Target, the probable chemoreceptor glutamine deamidase CheD 1: MGDVIVSISDFRVSNNVGDILVTYALGSCIAVAIYDPKVKVGGLLHYMLPDSSLDVDKAKTTPGMFADTGIPLLFKACYSLGAQKKSMIVKVAGGASILDDTNFFRIGQKNIMMARKMFWKNNVLINGEDTGSNCNRTVRLEIKTGKVFVKSSGGPLREL

Starting minibinder, 89 residues: MTPEEFERAIAKFLYSEFKALAPDADEDEREGLLPMFIEEFIIAVFIIYNAFKRTGASTITEDEFKEWLIEMKRRLNKDDDDDDDVEEI

Co-folded model of the target and the binder:
Amino acid sequence: MGDVIVSISDFRVSNNVGDILVTYALGSCIAVAIYDPKVKVGGLLHYMLPDSSLDVDKAKTTPGMFADTGIPLLFKACYSLGAQKKSMIVKVAGGASILDDTNFFRIGQKNIMMARKMFWKNNVLINGEDTGSNCNRTVRLEIKTGKVFVKSSGGPLREL
Amino acid sequence: MTPEEFERAIAKFLYSEFKALAPDADEDEREGLLPMFIEEFIIAVFIIYNAFKRTGASTITEDEFKEWLIEMKRRLNKDDDDDDDVEEI
């Protein structure tokens, strides 16, 4: 019945057509939005880092923090609500380089590359992508329609 | 330095960078941007925490922290390696 907030390192899934899944203030982090239009099941993940090997213990308690543990959990949670892989529409946003002059780690770039790698390895098409640059982003997934909207700082709301 | 000392130094740096991005922003605009810089700070705290977890020490030197930053970068670059650790979805 409104906004369902997805925090950093977390994900939510829904089959409630009144829900809008929202994650705010993406910098170098990635939002992964998935939606099966045949059953109106969607999910939204906000991951922070590409690889759980960076902290294996943290990956056990907070798997949504990492792409490699969070993305499979997002899909499996949607499957438990009746979604199917072959019907899934995938949109990806985020991965900015917010502090360009100190971008030693390139975390935004590494996060984008990991999402692309995981979907490529799993034969899943990314149907829309709004990544990189030096802006913050807010991402919304409407469960009713499957539409994904992105708002960058200073810009208008856009459908991805 | 202790973890708290590193956290304070990084917080001051990131807050300075945040102010430089939007020097004329009003209070509402700054509050809208703040979660973004908190996100970057959370990433920085993760890096600090792992430096201390790795050594088991209550203090580390700036040089020891710099060595960890280089190692952390190396670990991040391992994502360019082969594909056999990708879980099926």
């Amino acid at each position: 019945m409104g906004d369902v907030i997805v925090s950093i390192s977390d994900f939510r899934v829904s089959n409630n057509v009144g829900d809008i899944l929202v994650t705010y203030a993406l910098g170098s982090c990635i939002a992964v939005a998935i939606y099966d239009p045949k059953v109106k099941v969607g999910g939204l993940l906000h991951y922070m880092l590409p690889d759980s090997s960076l902290d294996v213990d943290k990956a056990k308690t907070t798997p949504g923090m990492f792409a490699d543990t969070g993305i499979p959990l997002l899909f499996k949670a949607c499957y438990s609500l009746g979604a199917q892989k072959k019907s899934m529409i995938v949109k990806v946003a985020g991965g900015a380089s917010i502090l360009d002059d100190t971008n030693f780690f390139r975390i935004g770039q590494k996060n984008i590359m990991m999402a692309r790698k995981m979907f490529w390895k799993n034969n899943v098409l990314i149907n829309g992508e709004d990544t990189g640059s030096n802006c913050n982003r807010t991402v919304r997934l409407e469960i009713k329609t499957g539409k994904v909207f992105v708002k960058s700082s200073g810009g208008p709301l856009r459908e991805l | 330095m202790t973890p708290e000392e590193f956290e304070r130094a990084i917080a001051k740096f990131l807050y300075s960078e945040f102010k430089a991005l939007a020097p004329d922003a009003d209070e509402d605009e700054r509050e809208g941007l703040l979660p973004m810089f908190i996100e970057e700070f959370i990433i920085a705290v993760f890096i600090i925490y792992n430096a201390f977890k790795r050594t088991g020490a209550s203090t580390i030197t700036e040089d020891e922290f710099k060595e960890w930053l280089i190692e952390m970068k190396r670990r991040l670059n391992k994502d360019d390696d082969d594909d056999d650790d990708v879980e099926e979805i």

The site was mostly loops, with some helix. The binder's second helix ran from a polar patch at target G27, S28 and H46 across nonpolar M48, L49 and F66 to acidic D55 and D57. Its third helix lay against target F105, and its tail reached target F75 and F119. Every structure and binding outcome here came from computation, and none was measured.

## Candidate 1: R75L

Binder R75, in the third helix, only grazed target L54. The computed effect of R75L on binding was strongly unfavorable. No reliable binding pose emerged, a result that so marginal a contact did not explain. The starting design remained the current lead.

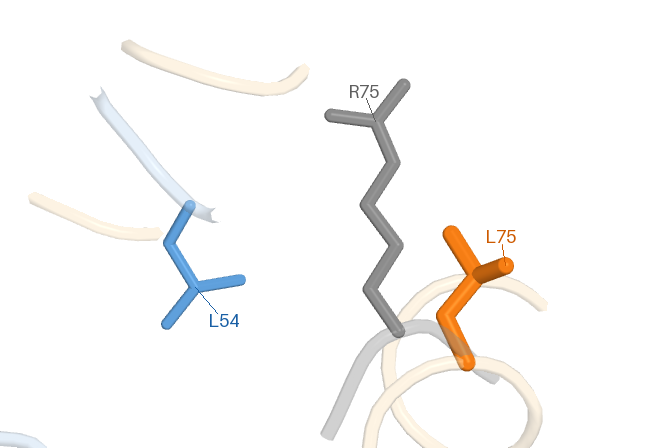
R75L near target L54, with the old side chain gray, the new one orange and target residues blue. The close-ups each come from a single predicted structure, whose polar contacts are dashed; a bond that most other predictions lack is treated as absent in the text.

## Candidate 2: L76A

Neighboring binder L76 rested against target P50 and F105. With L76A, the binder was predicted to bind much less strongly, and the replacement was dropped. The complex could not be modelled with confidence; alanine was probably too short to cover those nonpolar rings.

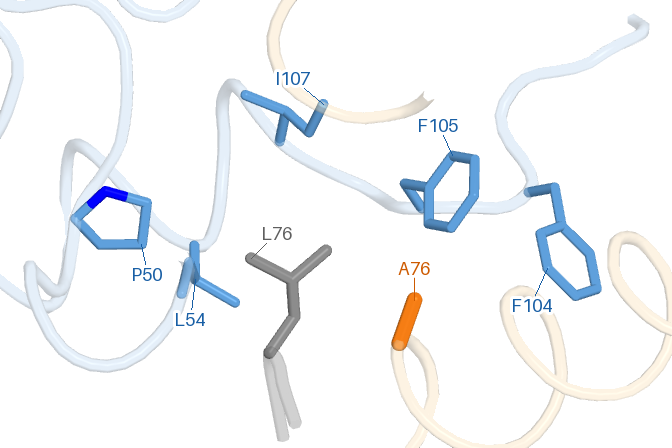
L76A laid onto the earlier pose, with target P50, L54, F104, F105 and I107.

## Candidate 3: E40V+L69H+K73F+D80E

Binder E40, in the second helix, hydrogen-bonded to target S28. Third-helix L69 and K73 both touched target F105, K73 also reached F104, and fourth-helix D80 formed a salt bridge with target K110. Together, the replacements badly hurt predicted binding and were discarded. No dependable pose remained. Valine could not have kept glutamate's hydrogen bonds, but the other changes may have mattered as much.

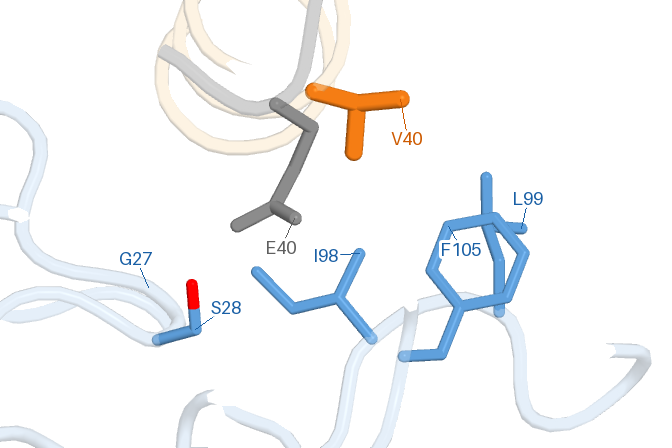
E40V with target G27, S28, I98, L99 and F105.

## Candidate 4: L21R+G32D+I47F+V86I

Binder L21, in the first helix, brushed target I98. In the second helix, G32 had no steady partner and I47 touched target F105, while V86 in the tail lay against target K117, M118 and K121. The model indicated that this set strengthened the interface, and it became the current lead.

Binder R21 hydrogen-bonded to the backbone of target N134, and F47 spread across target L49, F105 and I107. Binder D32 only skimmed target N136 and S153, and I86 kept valine's partners. The broader aromatic coverage and new hydrogen bond were plausible contributors, though neither was tested alone.

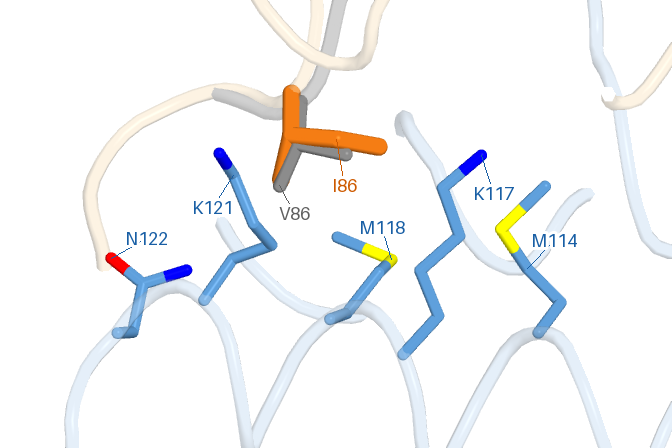
V86I with target M114, K117, M118, K121 and N122.

## Candidate 5: E39L

Binder E39, in the second helix, nestled against target I8, L26 and C29 and hydrogen-bonded to target H46 and the G27 backbone. E39L was expected to impair engagement and was not kept. Leucine touched target I8 and A25 but lost the hydrogen bonds. Despite its nonpolar neighbors, this position apparently needed an acceptor such as a carboxylate.

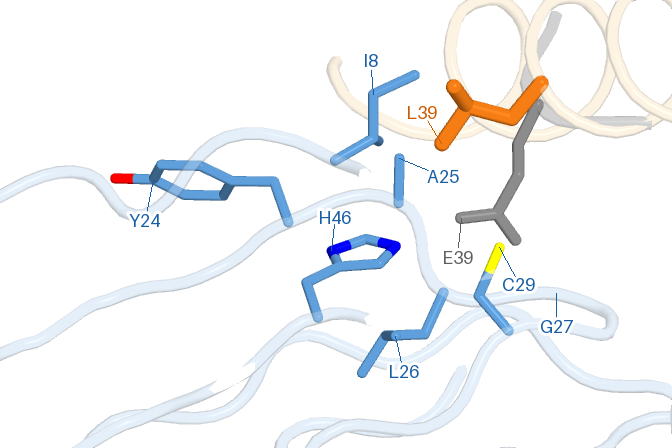
E39L with target I8, A25, L26, G27, C29 and H46.

## Candidate 6: L14I+F37L+E39M

Binder L14, in the first helix, touched target L99, and second-helix F37 touched target I98; E39 held the polar patch. The predicted effect on binding was unfavorable, so the current lead stood. Binder I14 and L37 hardly reached the target, and M39, like leucine, met target I8 and A25 without the hydrogen bonds. That fitted a need for glutamate, although looser packing could also have contributed.

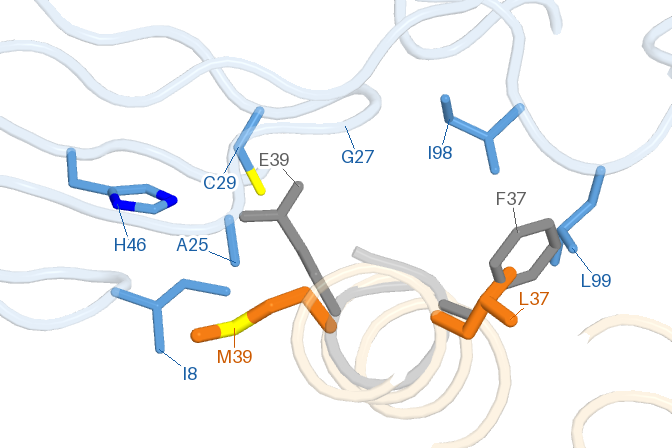
E39M and F37L with target I8, A25, G27, C29, H46, I98 and L99.

## Candidate 7: L14V+F46G+F47A

Binder L14 leaned on target L99. In the second helix, F46 covered target M48, L49, L54, D55, M65 and F66, with F47 alongside on target L49, F105 and I107. So edited, the binder was predicted to bind far less strongly, and the set was rejected. It had no credible pose. Removing both rings likely emptied the nonpolar center of the interface, though individual effects could not be separated.

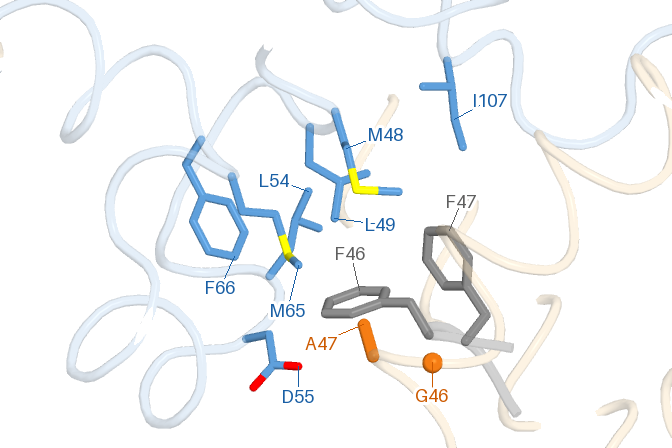
F46G and F47A with target M48, L49, L54, D55, M65, F66 and I107.

## Candidate 8: I43A

Binder I43, a helical turn from F46, sat against target M48. This replacement greatly hurt modelled binding and was left behind. The prediction settled on no trustworthy pose. Alanine probably left a gap between the polar patch and the aromatic pair, suggesting that a modest-looking contact could be essential.

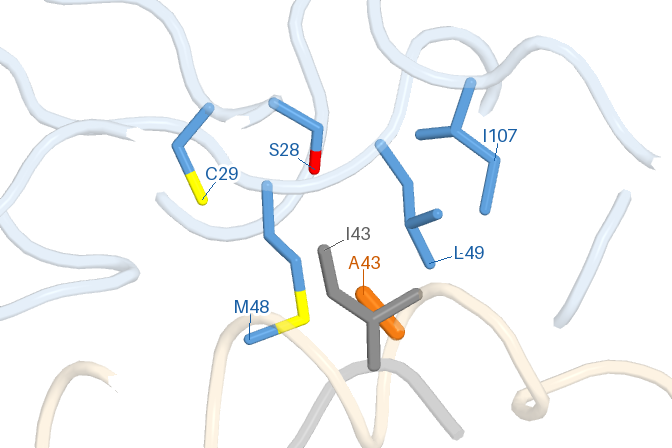
I43A with target S28, C29, M48, L49 and I107.

## Candidate 9: M36G

Binder M36, earlier in the second helix, lay against target G27, I98 and N136. According to the model, M36G weakened the interface severely, and the current lead was retained. Glycine offered only a backbone hydrogen bond to target N136, while the binder's first helix lost its contacts with target L99 and N134. Methionine's packing probably helped seat this end of the binder, and glycine may also have loosened the helix.

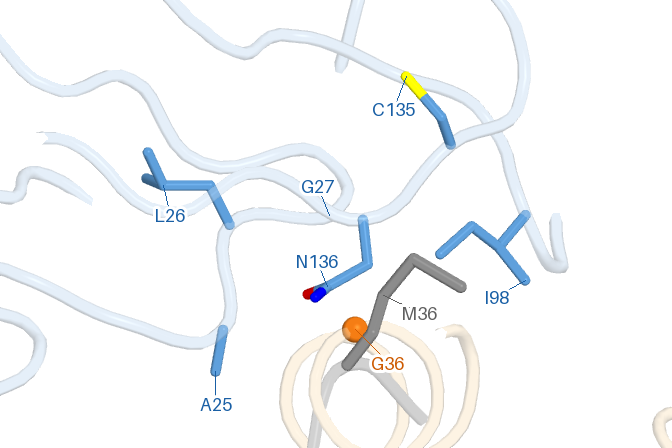
M36G with target A25, L26, G27, I98, C135 and N136.

## Candidate 10: N50Y+K53N+E88Q+I89E

In the binder's second helix, N50 hydrogen-bonded to target D55, and K53 formed salt bridges with target D55 and D57. In the tail, E88 made only glancing contacts, whereas I89 tucked against target I71, F75, F119 and N122. Engagement was expected to be greatly impaired, and none of the replacements was kept. No convincing pose was found. Losing the charge pairing or placing a carboxylate among nonpolar residues could each have been responsible.

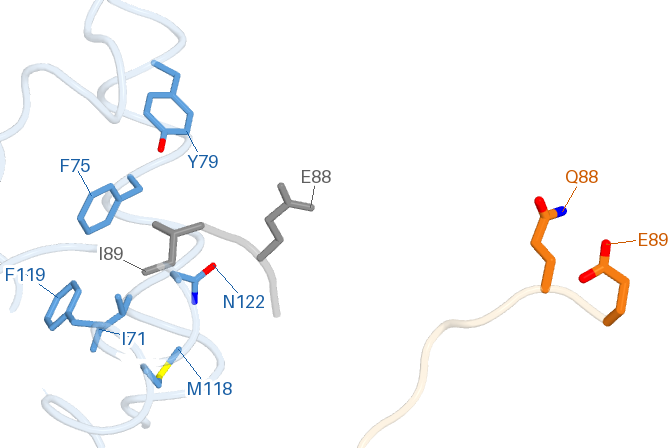
I89E and E88Q laid onto the earlier pose, with target I71, F75, Y79, M118, F119 and N122.

## Candidate 11: E17K

Binder E17, in the first helix, rested on target L99. The computed effect of E17K on binding was favorable, making this the current lead. Lysine kept that contact and added a salt bridge to target D101. Reversing the charge beside an acidic residue likely explained the gain. Binder E39 also regained a hydrogen bond to the target S28 backbone.

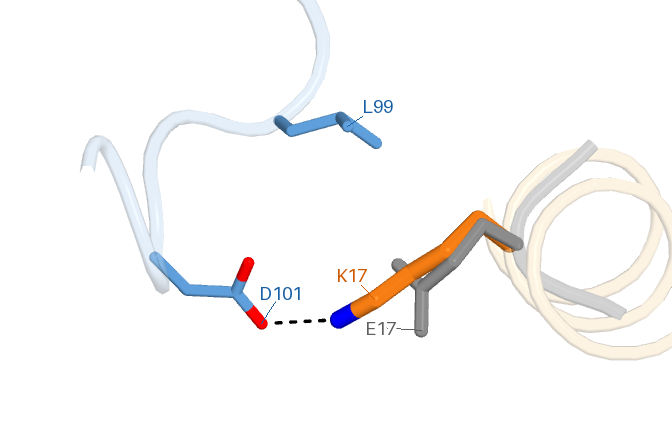
E17K with target L99 and D101.

## Candidate 12: I42L+I70A+D84G

Binder I42, in the second helix, touched target I8. Third-helix I70 and fourth-helix D84 barely reached target F104 and K121, respectively. With these replacements, the binder was predicted to bind about as strongly, and the current lead stayed. Binder L42 still met target I8, while A70 and G84 had no steady partners. A conservative swap and the loss of marginal contacts apparently cost little.

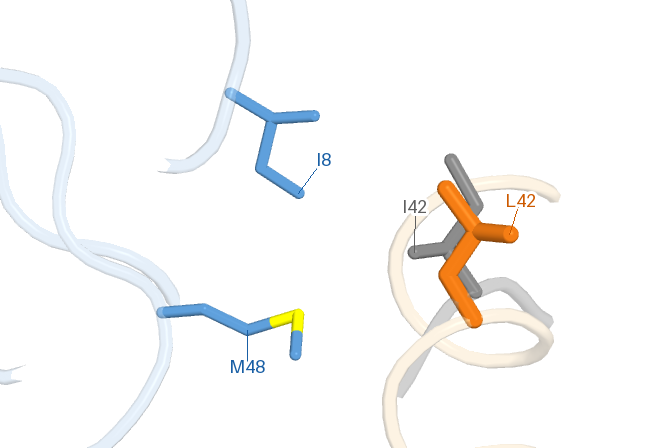
I42L with target I8 and M48.

## Candidate 13: P35S+I42L+K73N

Binder P35, in the second helix, skimmed target A25; I42 touched target I8, and K73 lay against target F104 and F105. This combination helped predicted binding and became the current lead.

Binder S35 and L42 made much the same contacts as before. Binder N73 kept target F105 and hydrogen-bonded to target K110, which binder N77 released. A neutral acceptor may have suited that lysine better than another positive charge, and removing proline may have steadied the helix. Neither idea was tested in isolation.

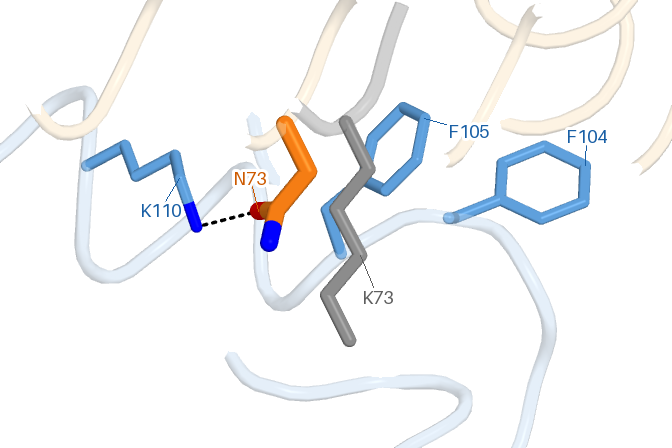
K73N with target F104, F105 and K110.

## Candidate 14: D80Y

By now, binder D80 only grazed target K117. In the model, D80Y left the strength of the interface about the same, and it was not adopted. Tyrosine lay against target K110 and M114 and hydrogen-bonded to the K110 backbone. The added contacts brought no clear advantage, for reasons the structure did not reveal.

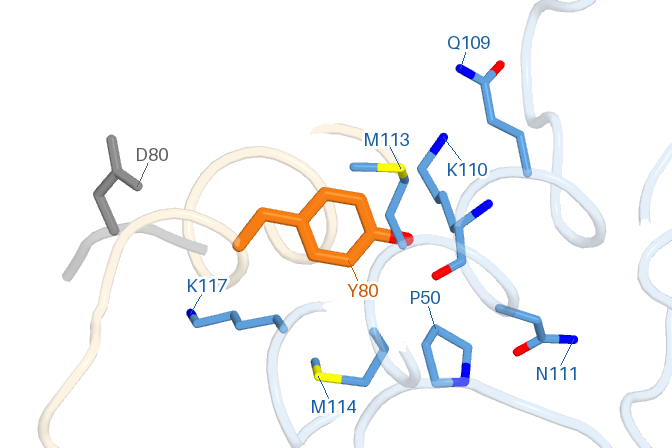
D80Y, with the old binder laid onto the new pose, near target K110, M114 and K117.

## Candidate 15: F13Y

Binder F13, in the first helix, lightly touched target L99. With F13Y, engagement was expected to be preserved, and the current lead was unchanged. Tyrosine hydrogen-bonded to target T102. At the rim of the site, that bond may simply have replaced one to water.

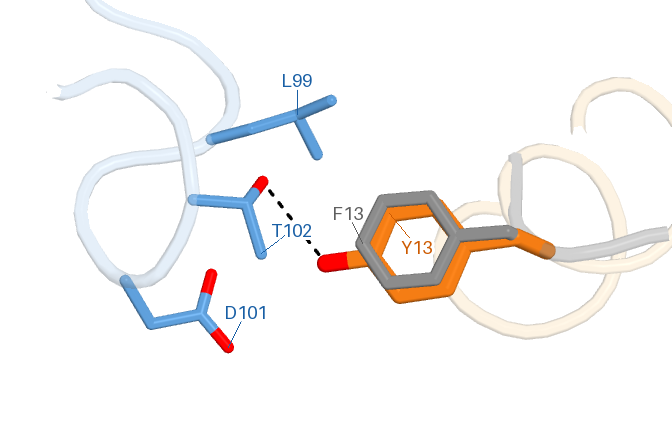
F13Y with target L99, D101 and T102.

## Candidate 16: F13L+M36F+N77A

Binder F13 brushed target L99, M36 lay against target G27, I98 and N136, and third-helix N77 hardly touched target K110. The predicted effect on binding was unfavorable, and the set was dropped.

Binder L13 settled against target L99, A77 remained marginal, and F36 additionally reached target L26, A96 and C135. However, binder E39 lost its bond to the target S28 backbone, and L42 left target I8. The rigid ring may have displaced its neighbors, although the other replacements could not be excluded.

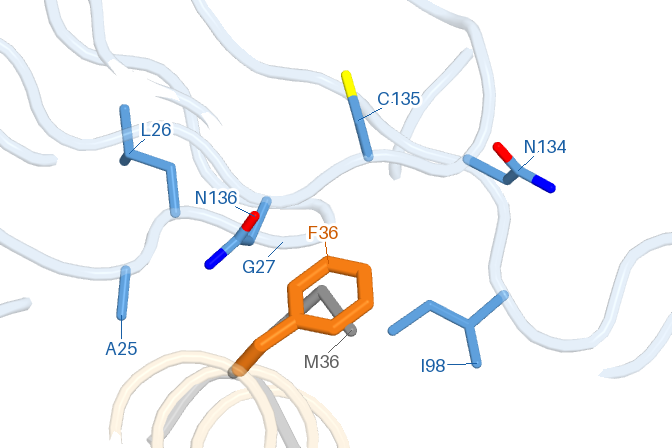
M36F with target L26, G27, I98, C135 and N136.

## The final design

Candidate 13 was the best overall, with a confidently modelled interface and far better predicted binding than the start. It carried E17K+L21R+G32D+P35S+I42L+I47F+K73N+V86I.

Final sequence: MTPEEFERAIAKFLYSKFKARAPDADEDEREDLLSMFIEEFLIAVFFIYNAFKRTGASTITEDEFKEWLIEMNRRLNKDDDDDDDIEEI

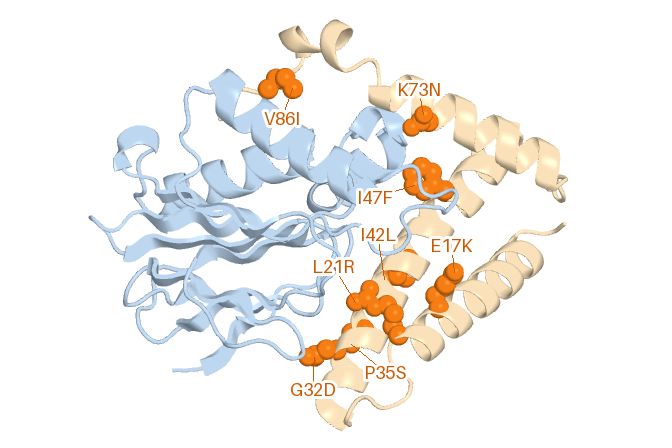
The final complex, with the target pale blue, the binder pale orange and side chains that differ from the start as orange spheres.

## What the predictions favored

The binder's second helix carried the interface. The predictions favored glutamate at binder position 39, facing target H46 and the G27–C29 backbone, and methionine at 36, against target I98. They favored substantial nonpolar side chains at binder 43 and 76, where alanine alone was very costly. Grouped replacements also pointed to aromatic rings at binder 46 and 47, over the target's nonpolar center.

Around that core, lysine was favored at binder 17, although its salt bridge to target D101 did not persist in the final model. Less directly, the results supported binder R21 near target N134, E40 at target S28, N50 and K53 at target D55, N73 at target K110, and nonpolar I89 against target F75 and F119.

The predictions argued against shrinking the core side chains, making position 39 nonpolar, or replacing binder R75 with leucine, however peripheral it looked. Extra contacts from tyrosine at binder 13 or 80 offered no clear predicted gain.